# Mutations in a minibinder against a Nonomuraea wenchangensis tetratricopeptide repeat protein

A lone histidine, set in a loop beside leucine-rich helices, was the most distinctive residue of the site examined on this target, a tetratricopeptide repeat protein from Nonomuraea wenchangensis. The binder had 77 residues and three helices. Every structure and binding outcome described here was computed rather than measured.

Target sequence: MRAYREALRRCPDDRAALSLLGLQLIETGRAAEAVSLLVKVAGGRSRDADLLLVLGTAQLATEPERGRRTLARFLAVAPAGHPAVPRIRDLLLHPVPRYRLNVGT

Starting binder sequence: MSDFSFSDDESIDRNLEIAYELYEDGEVTSSDEELEDIWRSLAEAYKNYGKMDEKERKETRKEFRDLFYESIRSLLA

Predicted structure:
Amino acid sequence: MRAYREALRRCPDDRAALSLLGLQLIETGRAAEAVSLLVKVAGGRSRDADLLLVLGTAQLATEPERGRRTLARFLAVAPAGHPAVPRIRDLLLHPVPRYRLNVGT
Amino acid sequence: MSDFSFSDDESIDRNLEIAYELYEDGEVTSSDEELEDIWRSLAEAYKNYGKMDEKERKETRKEFRDLFYESIRSLLA
Repeated sequence: MRAYREALRRCPDDRAALSLLGLQLIETGRAAEAVSLLVKVAGGRSRDADLLLVLGTAQLATEPERGRRTLARFLAVAPAGHPAVPRIRDLLLHPVPRYRLNVGT
Repeated sequence: MSDFSFSDDESIDRNLEIAYELYEDGEVTSSDEELEDIWRSLAEAYKNYGKMDEKERKETRKEFRDLFYESIRSLLA
């Protein structure tokens, strides 16, 4: 039995578990799988800042324009002190199509 | 009530409890090998979470939260 499937079977709509799994997929160079995992839960209605952050980050590697829109939604819902806000705000000011994520370190 | 899952101690607690339980149960199987390795690594990193007192859990949750955002920052650097 797969460990991540067991975690999701136990809590099928656990947004924190999905964000964590999605981040790990991105870090191992599997951003497209992270998008497939997260888009079902973080569709157009999610107010979960961390889900949007991870989904948007994965989308930067797969479909950059969509990733930028998702990260803009992240900024719209993130609380004021959210640690990722400064980096995302700066990233969206520079529309560089160089979003090859820095995996492996 | 929070719109931010990893700022919520209950959400972090739930994820770390799941990782600890998976480590304790040995419920790691070999199918999509990379995903299993990811969860195994998390379970090993936090294998003692279930045995920690609340002070230790509080520090562990902070470390977990910090690592999560550092990972995002590194990916986007």

Each candidate was compared with the parent sequence, meaning the best design at that point. The starting binder could not be placed reliably on the target.

## F4->E, E34->T and L76->A

Grafting F4->E, E34->T and L76->A onto the parent sequence loosened its predicted grip on the target. The mutations lay in the binder's N-terminal loop, helix 2 and helix 3, respectively. Two removed large hydrophobic side chains, but neither design docked convincingly, so contacts could not explain the decline.

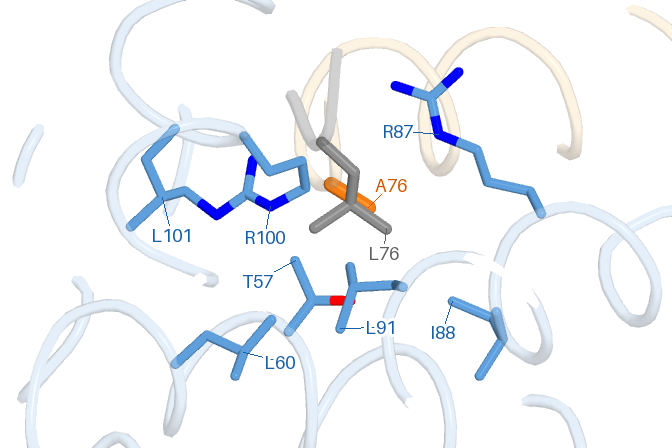
Binder mutation L76->A, with the old side chain in gray, the new one in orange, and target residues including T57, R87 and L91 in blue. Dashes in these pictures mark polar contacts in a single prediction; the discussion ignores those that don't recur across predictions.

## F68->G

The F68->G variant underperformed the parent sequence in modelled binding. Its placement remained uncertain. Glycine removes an aromatic surface and tends to destabilize helices, either of which may have mattered in binder helix 3.

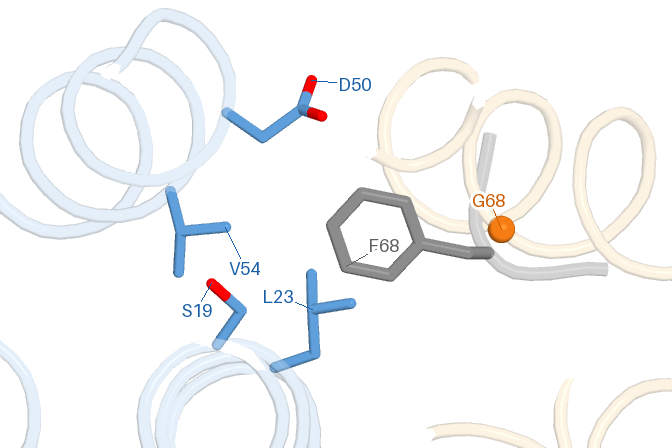
Binder mutation F68->G with target S19, L23, D50 and V54.

## F6->N, R14->K and E21->D

For F6->N, R14->K and E21->D, the computed consequence was weaker binding. The first made an N-terminal loop residue polar, while the others preserved charges in helix 1. Without a reliable binding mode, the loss could not be traced to any one mutation.

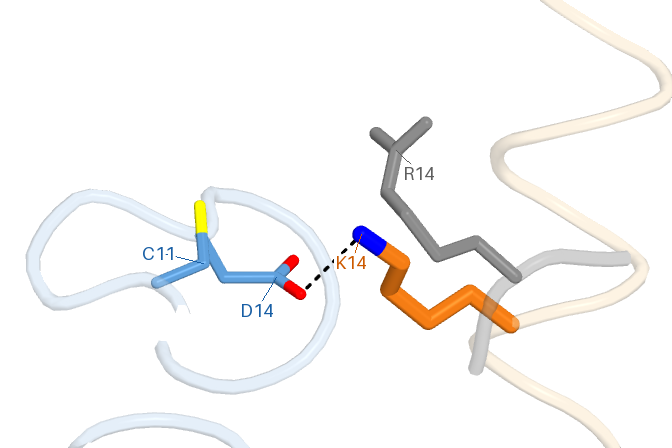
Binder mutation R14->K with target C11 and D14.

## N15->A, I18->T and T29->R

In silico, N15->A, I18->T and T29->R raised affinity greatly, and this candidate became the parent sequence. The binder now adopted a defined position. In its helix 1, A15 grazed target A16 and L20, and T18 rested against target A17, L20 and L21. In the following loop, R29 lay against target T28 and hydrogen-bonded through its backbone to target Q24. Smaller side chains may have let helix 1 approach this nonpolar surface, although the three mutations were not separated here.

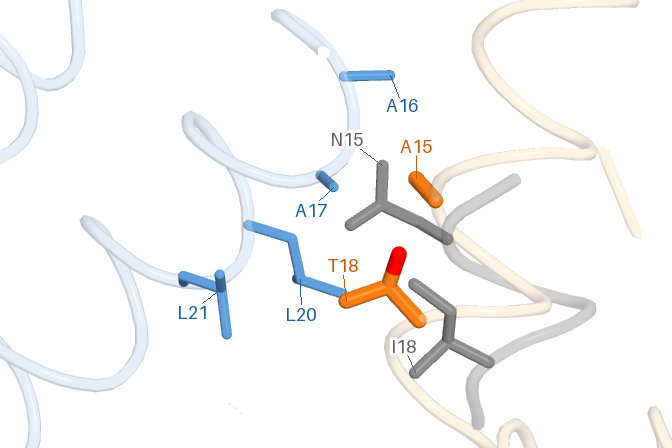
Binder mutations I18->T and N15->A with target A16, A17, L20 and L21, the old binder superimposed on the new pose.

## S11->V

Introducing S11->V into helix 1 weakened the predicted hold on the target. Serine had skimmed target A16, and valine made only marginal contact with target R15 and A16. Elsewhere, binder F4 left those two residues for target P79 and H82, and binder S2 lost its backbone hydrogen bond to target R15. The cost may therefore have come from a rearranged N-terminal loop.

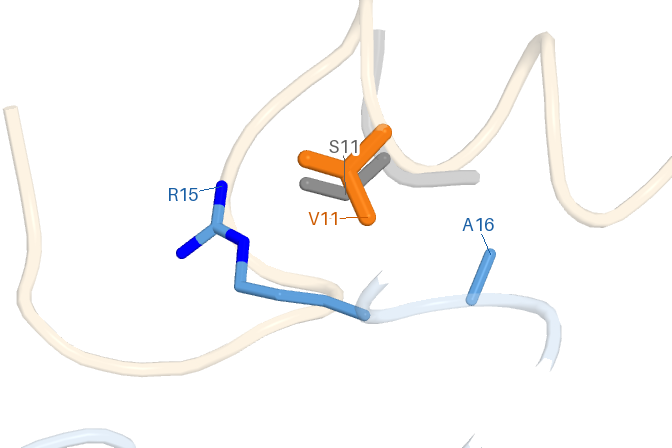
Binder mutation S11->V with target R15 and A16.

## D3->E, E21->S and S71->A

The variant carrying D3->E, E21->S and S71->A fell far short of the parent sequence in predicted binding. Binder D3 had formed a salt bridge with target R47, which the longer glutamate did not retain. Serine at binder position 21 gave up another, to target R10, and alanine at position 71 in helix 3 loosened contact with target L23. The lost ion pairs were a plausible cause, but no mutation was tested alone.

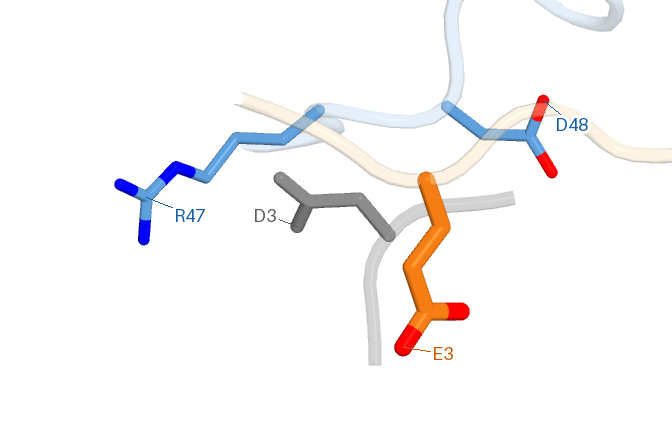
Binder mutation D3->E with target R47 and D48.

## D3->N, F4->Y and A19->L

With D3->N, F4->Y and A19->L, computed binding held about level, and the parent sequence was retained. Binder N3 lost the salt bridge to target R47 but took over the backbone hydrogen bond to target A49 previously made by binder F4. Binder Y4 lay against target P79, away from the broad patch around R15, A16 and D50, while binder L19 reached target L20 more fully than alanine had. Gains and losses may have balanced.

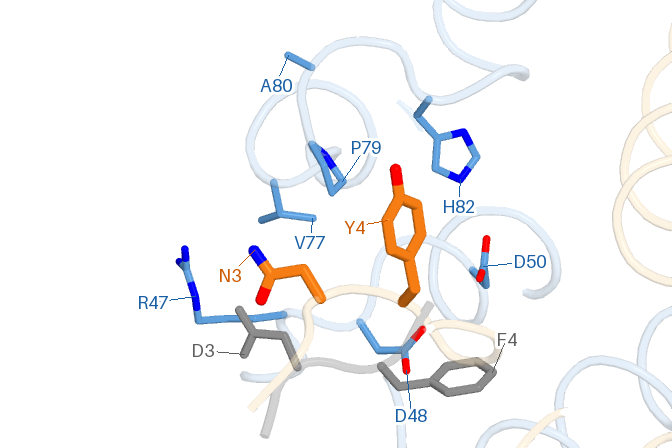
Binder mutations F4->Y and D3->N with target residues including R47, D48, D50 and P79.

## R14->Y

In silico, R14->Y lowered affinity sharply. This helix 1 arginine had contacted target A16 and formed a salt bridge with target D14, despite the nearby positive charge of target R10. With tyrosine, the binder could no longer be placed reliably, suggesting that arginine helped to hold this parent's orientation.

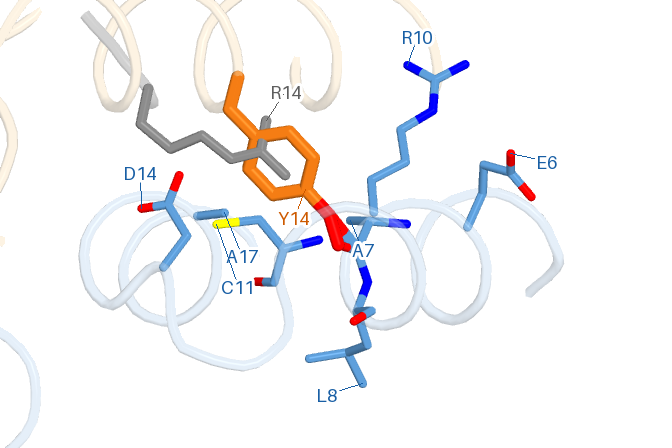
Binder mutation R14->Y with target residues including R10, D14 and A17.

## T18->I

Restoring isoleucine through T18->I left the predicted grip essentially unchanged, and threonine was kept. Both side chains met target A17 and L20, with isoleucine exchanging target L21 for A7. Threonine thus appeared dispensable for the earlier gain, which pointed toward N15->A, T29->R or both.

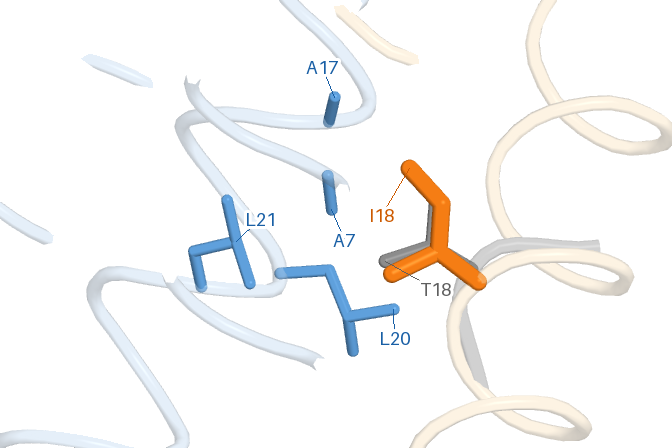
Binder mutation T18->I with target A7, A17, L20 and L21.

## V28->L

The V28->L variant outperformed the parent sequence in modelled binding and replaced it. From the loop after binder helix 1, valine had scarcely reached target Q24, whereas leucine settled against it. The extra carbon probably closed a small gap.

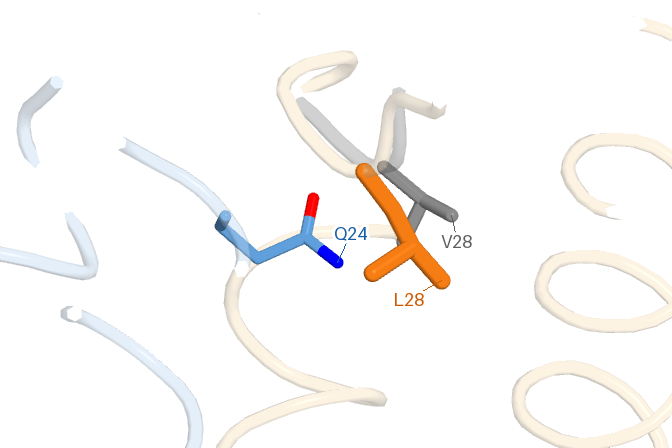
Binder mutation V28->L with target Q24.

## F6->R

For F6->R, the predicted result was poorer binding. In the binder's N-terminal loop, phenylalanine had covered target A16, S19 and D50, with a backbone hydrogen bond to D50. Arginine kept no stable contact, even with that acidic residue, suggesting that the position needed nonpolar packing more than a complementary charge.

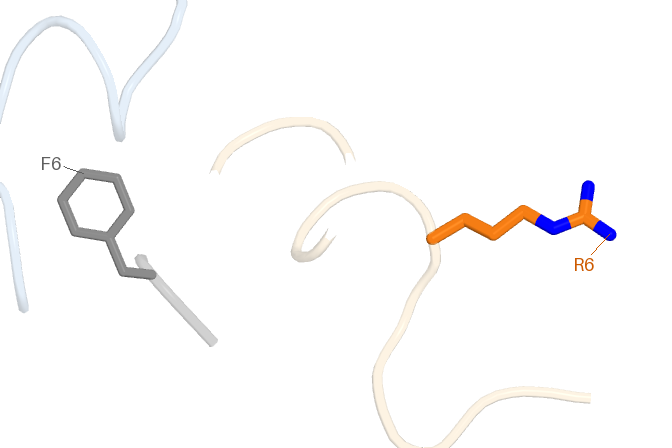
Binder mutation F6->R, with the old binder superimposed on the new pose and no target residue near enough to draw.

## R73->D

In silico, R73->D raised affinity, and the mutation was carried forward. Arginine in binder helix 3 had lacked a consistent partner, whereas aspartate formed a salt bridge with target R87. The binder also shifted, bringing its S5 into hydrogen bonds with target D50 and H82, and its F6 onto target L20. Both charge pairing and the new seating may have contributed.

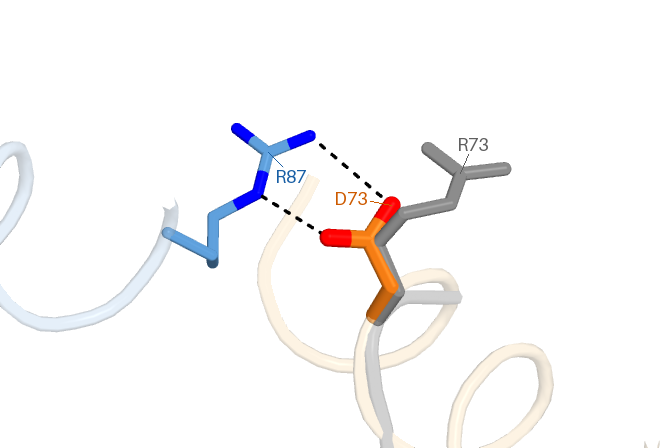
Binder mutation R73->D with target R87.

## A15->L

Placing A15->L in the parent sequence greatly loosened its predicted grip. Alanine in binder helix 1 had only brushed target A16, while leucine pressed against target A16 and L20. However, the binder moved, and its D3 lost the salt bridge to target R47. The added bulk seemingly bought local contact at the expense of the overall fit.

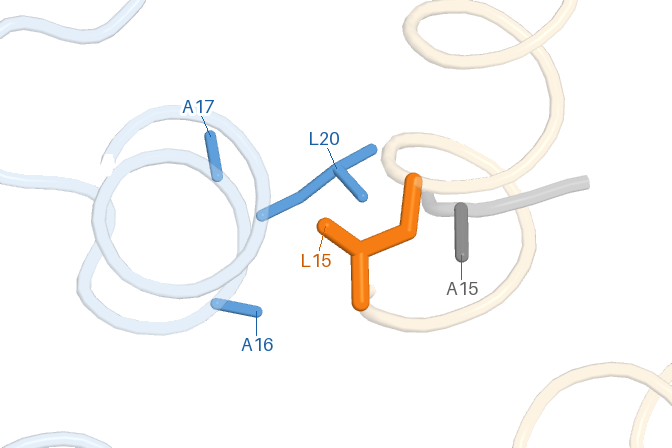
Binder mutation A15->L with target A16, A17 and L20, the old binder superimposed on the new pose.

## A77->G

The A77->G variant paralleled the parent sequence in computed binding and was not adopted. The binder's terminal alanine had made glancing contact with target R87. After mutation, the backbones of binder G77 and L76 both hydrogen-bonded to that arginine. Such bonds at a flexible chain end may have been worth little.

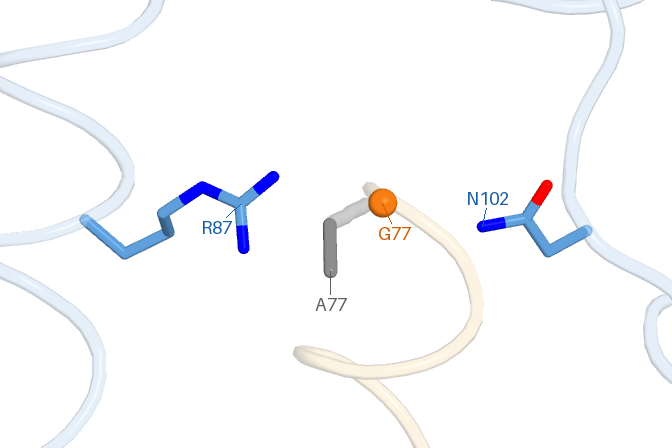
Binder mutation A77->G with target R87 and N102.

## S5->Y

With S5->Y, predicted binding became much worse. Serine in the binder's N-terminal loop had hydrogen-bonded to target D50 and H82. Tyrosine lost both bonds and leaned on target P83 as the binder shifted. Its hydroxyl, held at the far end of a ring, probably could not occupy the same small polar niche.

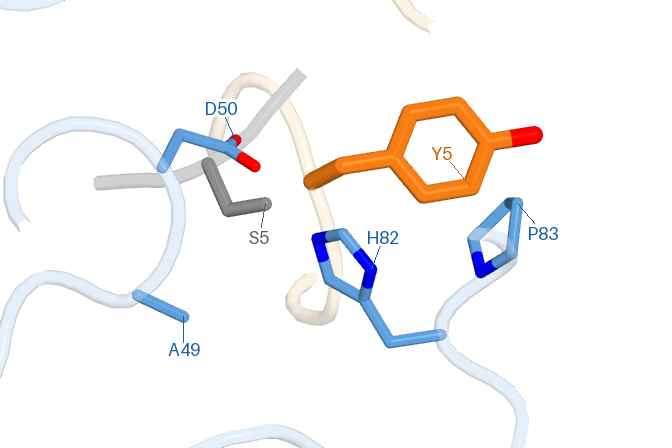
Binder mutation S5->Y with target A49, D50, H82 and P83.

## F4->Y, S30->G and L75->F

In silico, F4->Y, S30->G and L75->F lowered affinity substantially. Binder Y4 kept only faint contacts, losing the packing on target R15 and A16 and the backbone hydrogen bonds to target D48 and A49. In binder helix 3, F75 retained target I26 but lost E27 and the backbone pairing with N102. Binder loop position 30 had no lasting target contact in either form. Both ends of the binder loosened as it moved, but blame could not be assigned, particularly as F4->Y had been tolerated in another combination.

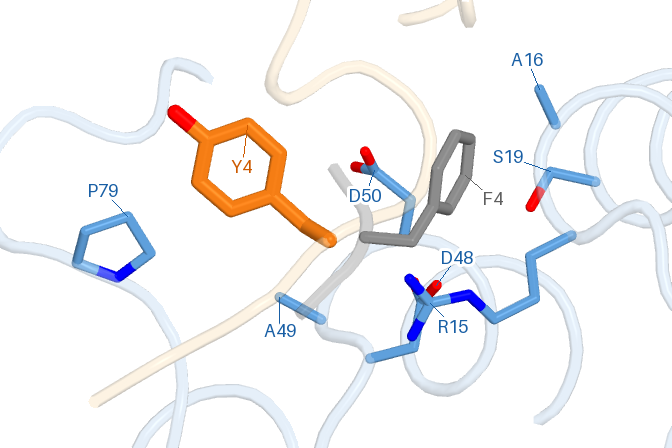
Binder mutation F4->Y with target residues including R15, A16, D48, A49 and D50.

## The resulting design and the target's preferences

The best design carried N15->A, I18->T, V28->L, T29->R and R73->D. It had a confidently modelled interface and was predicted to bind far better than the starting sequence.

Final binder sequence: MSDFSFSDDESIDRALETAYELYEDGELRSSDEELEDIWRSLAEAYKNYGKMDEKERKETRKEFRDLFYESIDSLLA

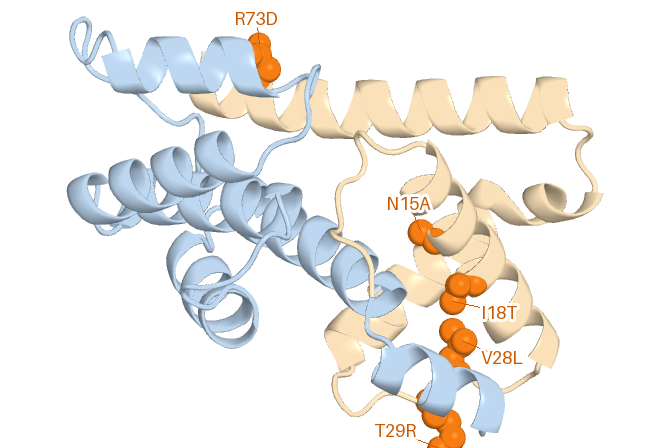
The whole final complex, with the target in pale blue, the binder in pale orange and side chains that differ from the start as orange spheres.

The predictions favored a hydrophobic center. Binder L35, I38, W39, L42, F64, F68 and I72 together covered the target surface around A17, L20, L21 and L23, while binder L75 and L76 extended the contact to target I26 and L91, respectively. Most of these positions were never mutated, so their importance was inferred from structure. Around them, binder D3, E34 and D73 paired with target R47, R30 and R87, respectively, although only the acid at position 73 was tested alone.

The models also favored phenylalanines at binder positions 4 and 6, a small residue at 15 and leucine at 28. Serine suited position 5, where it joined binder Y69 in hydrogen bonding to target D50 and H82. Binder position 18 accepted threonine or isoleucine, and position 77 alanine or glycine. The predictions disfavored bulk at binder positions 5 and 15, arginine at 6 and 73, valine at 11, and tyrosine at 14, even though binder R14 was not among the final contacts.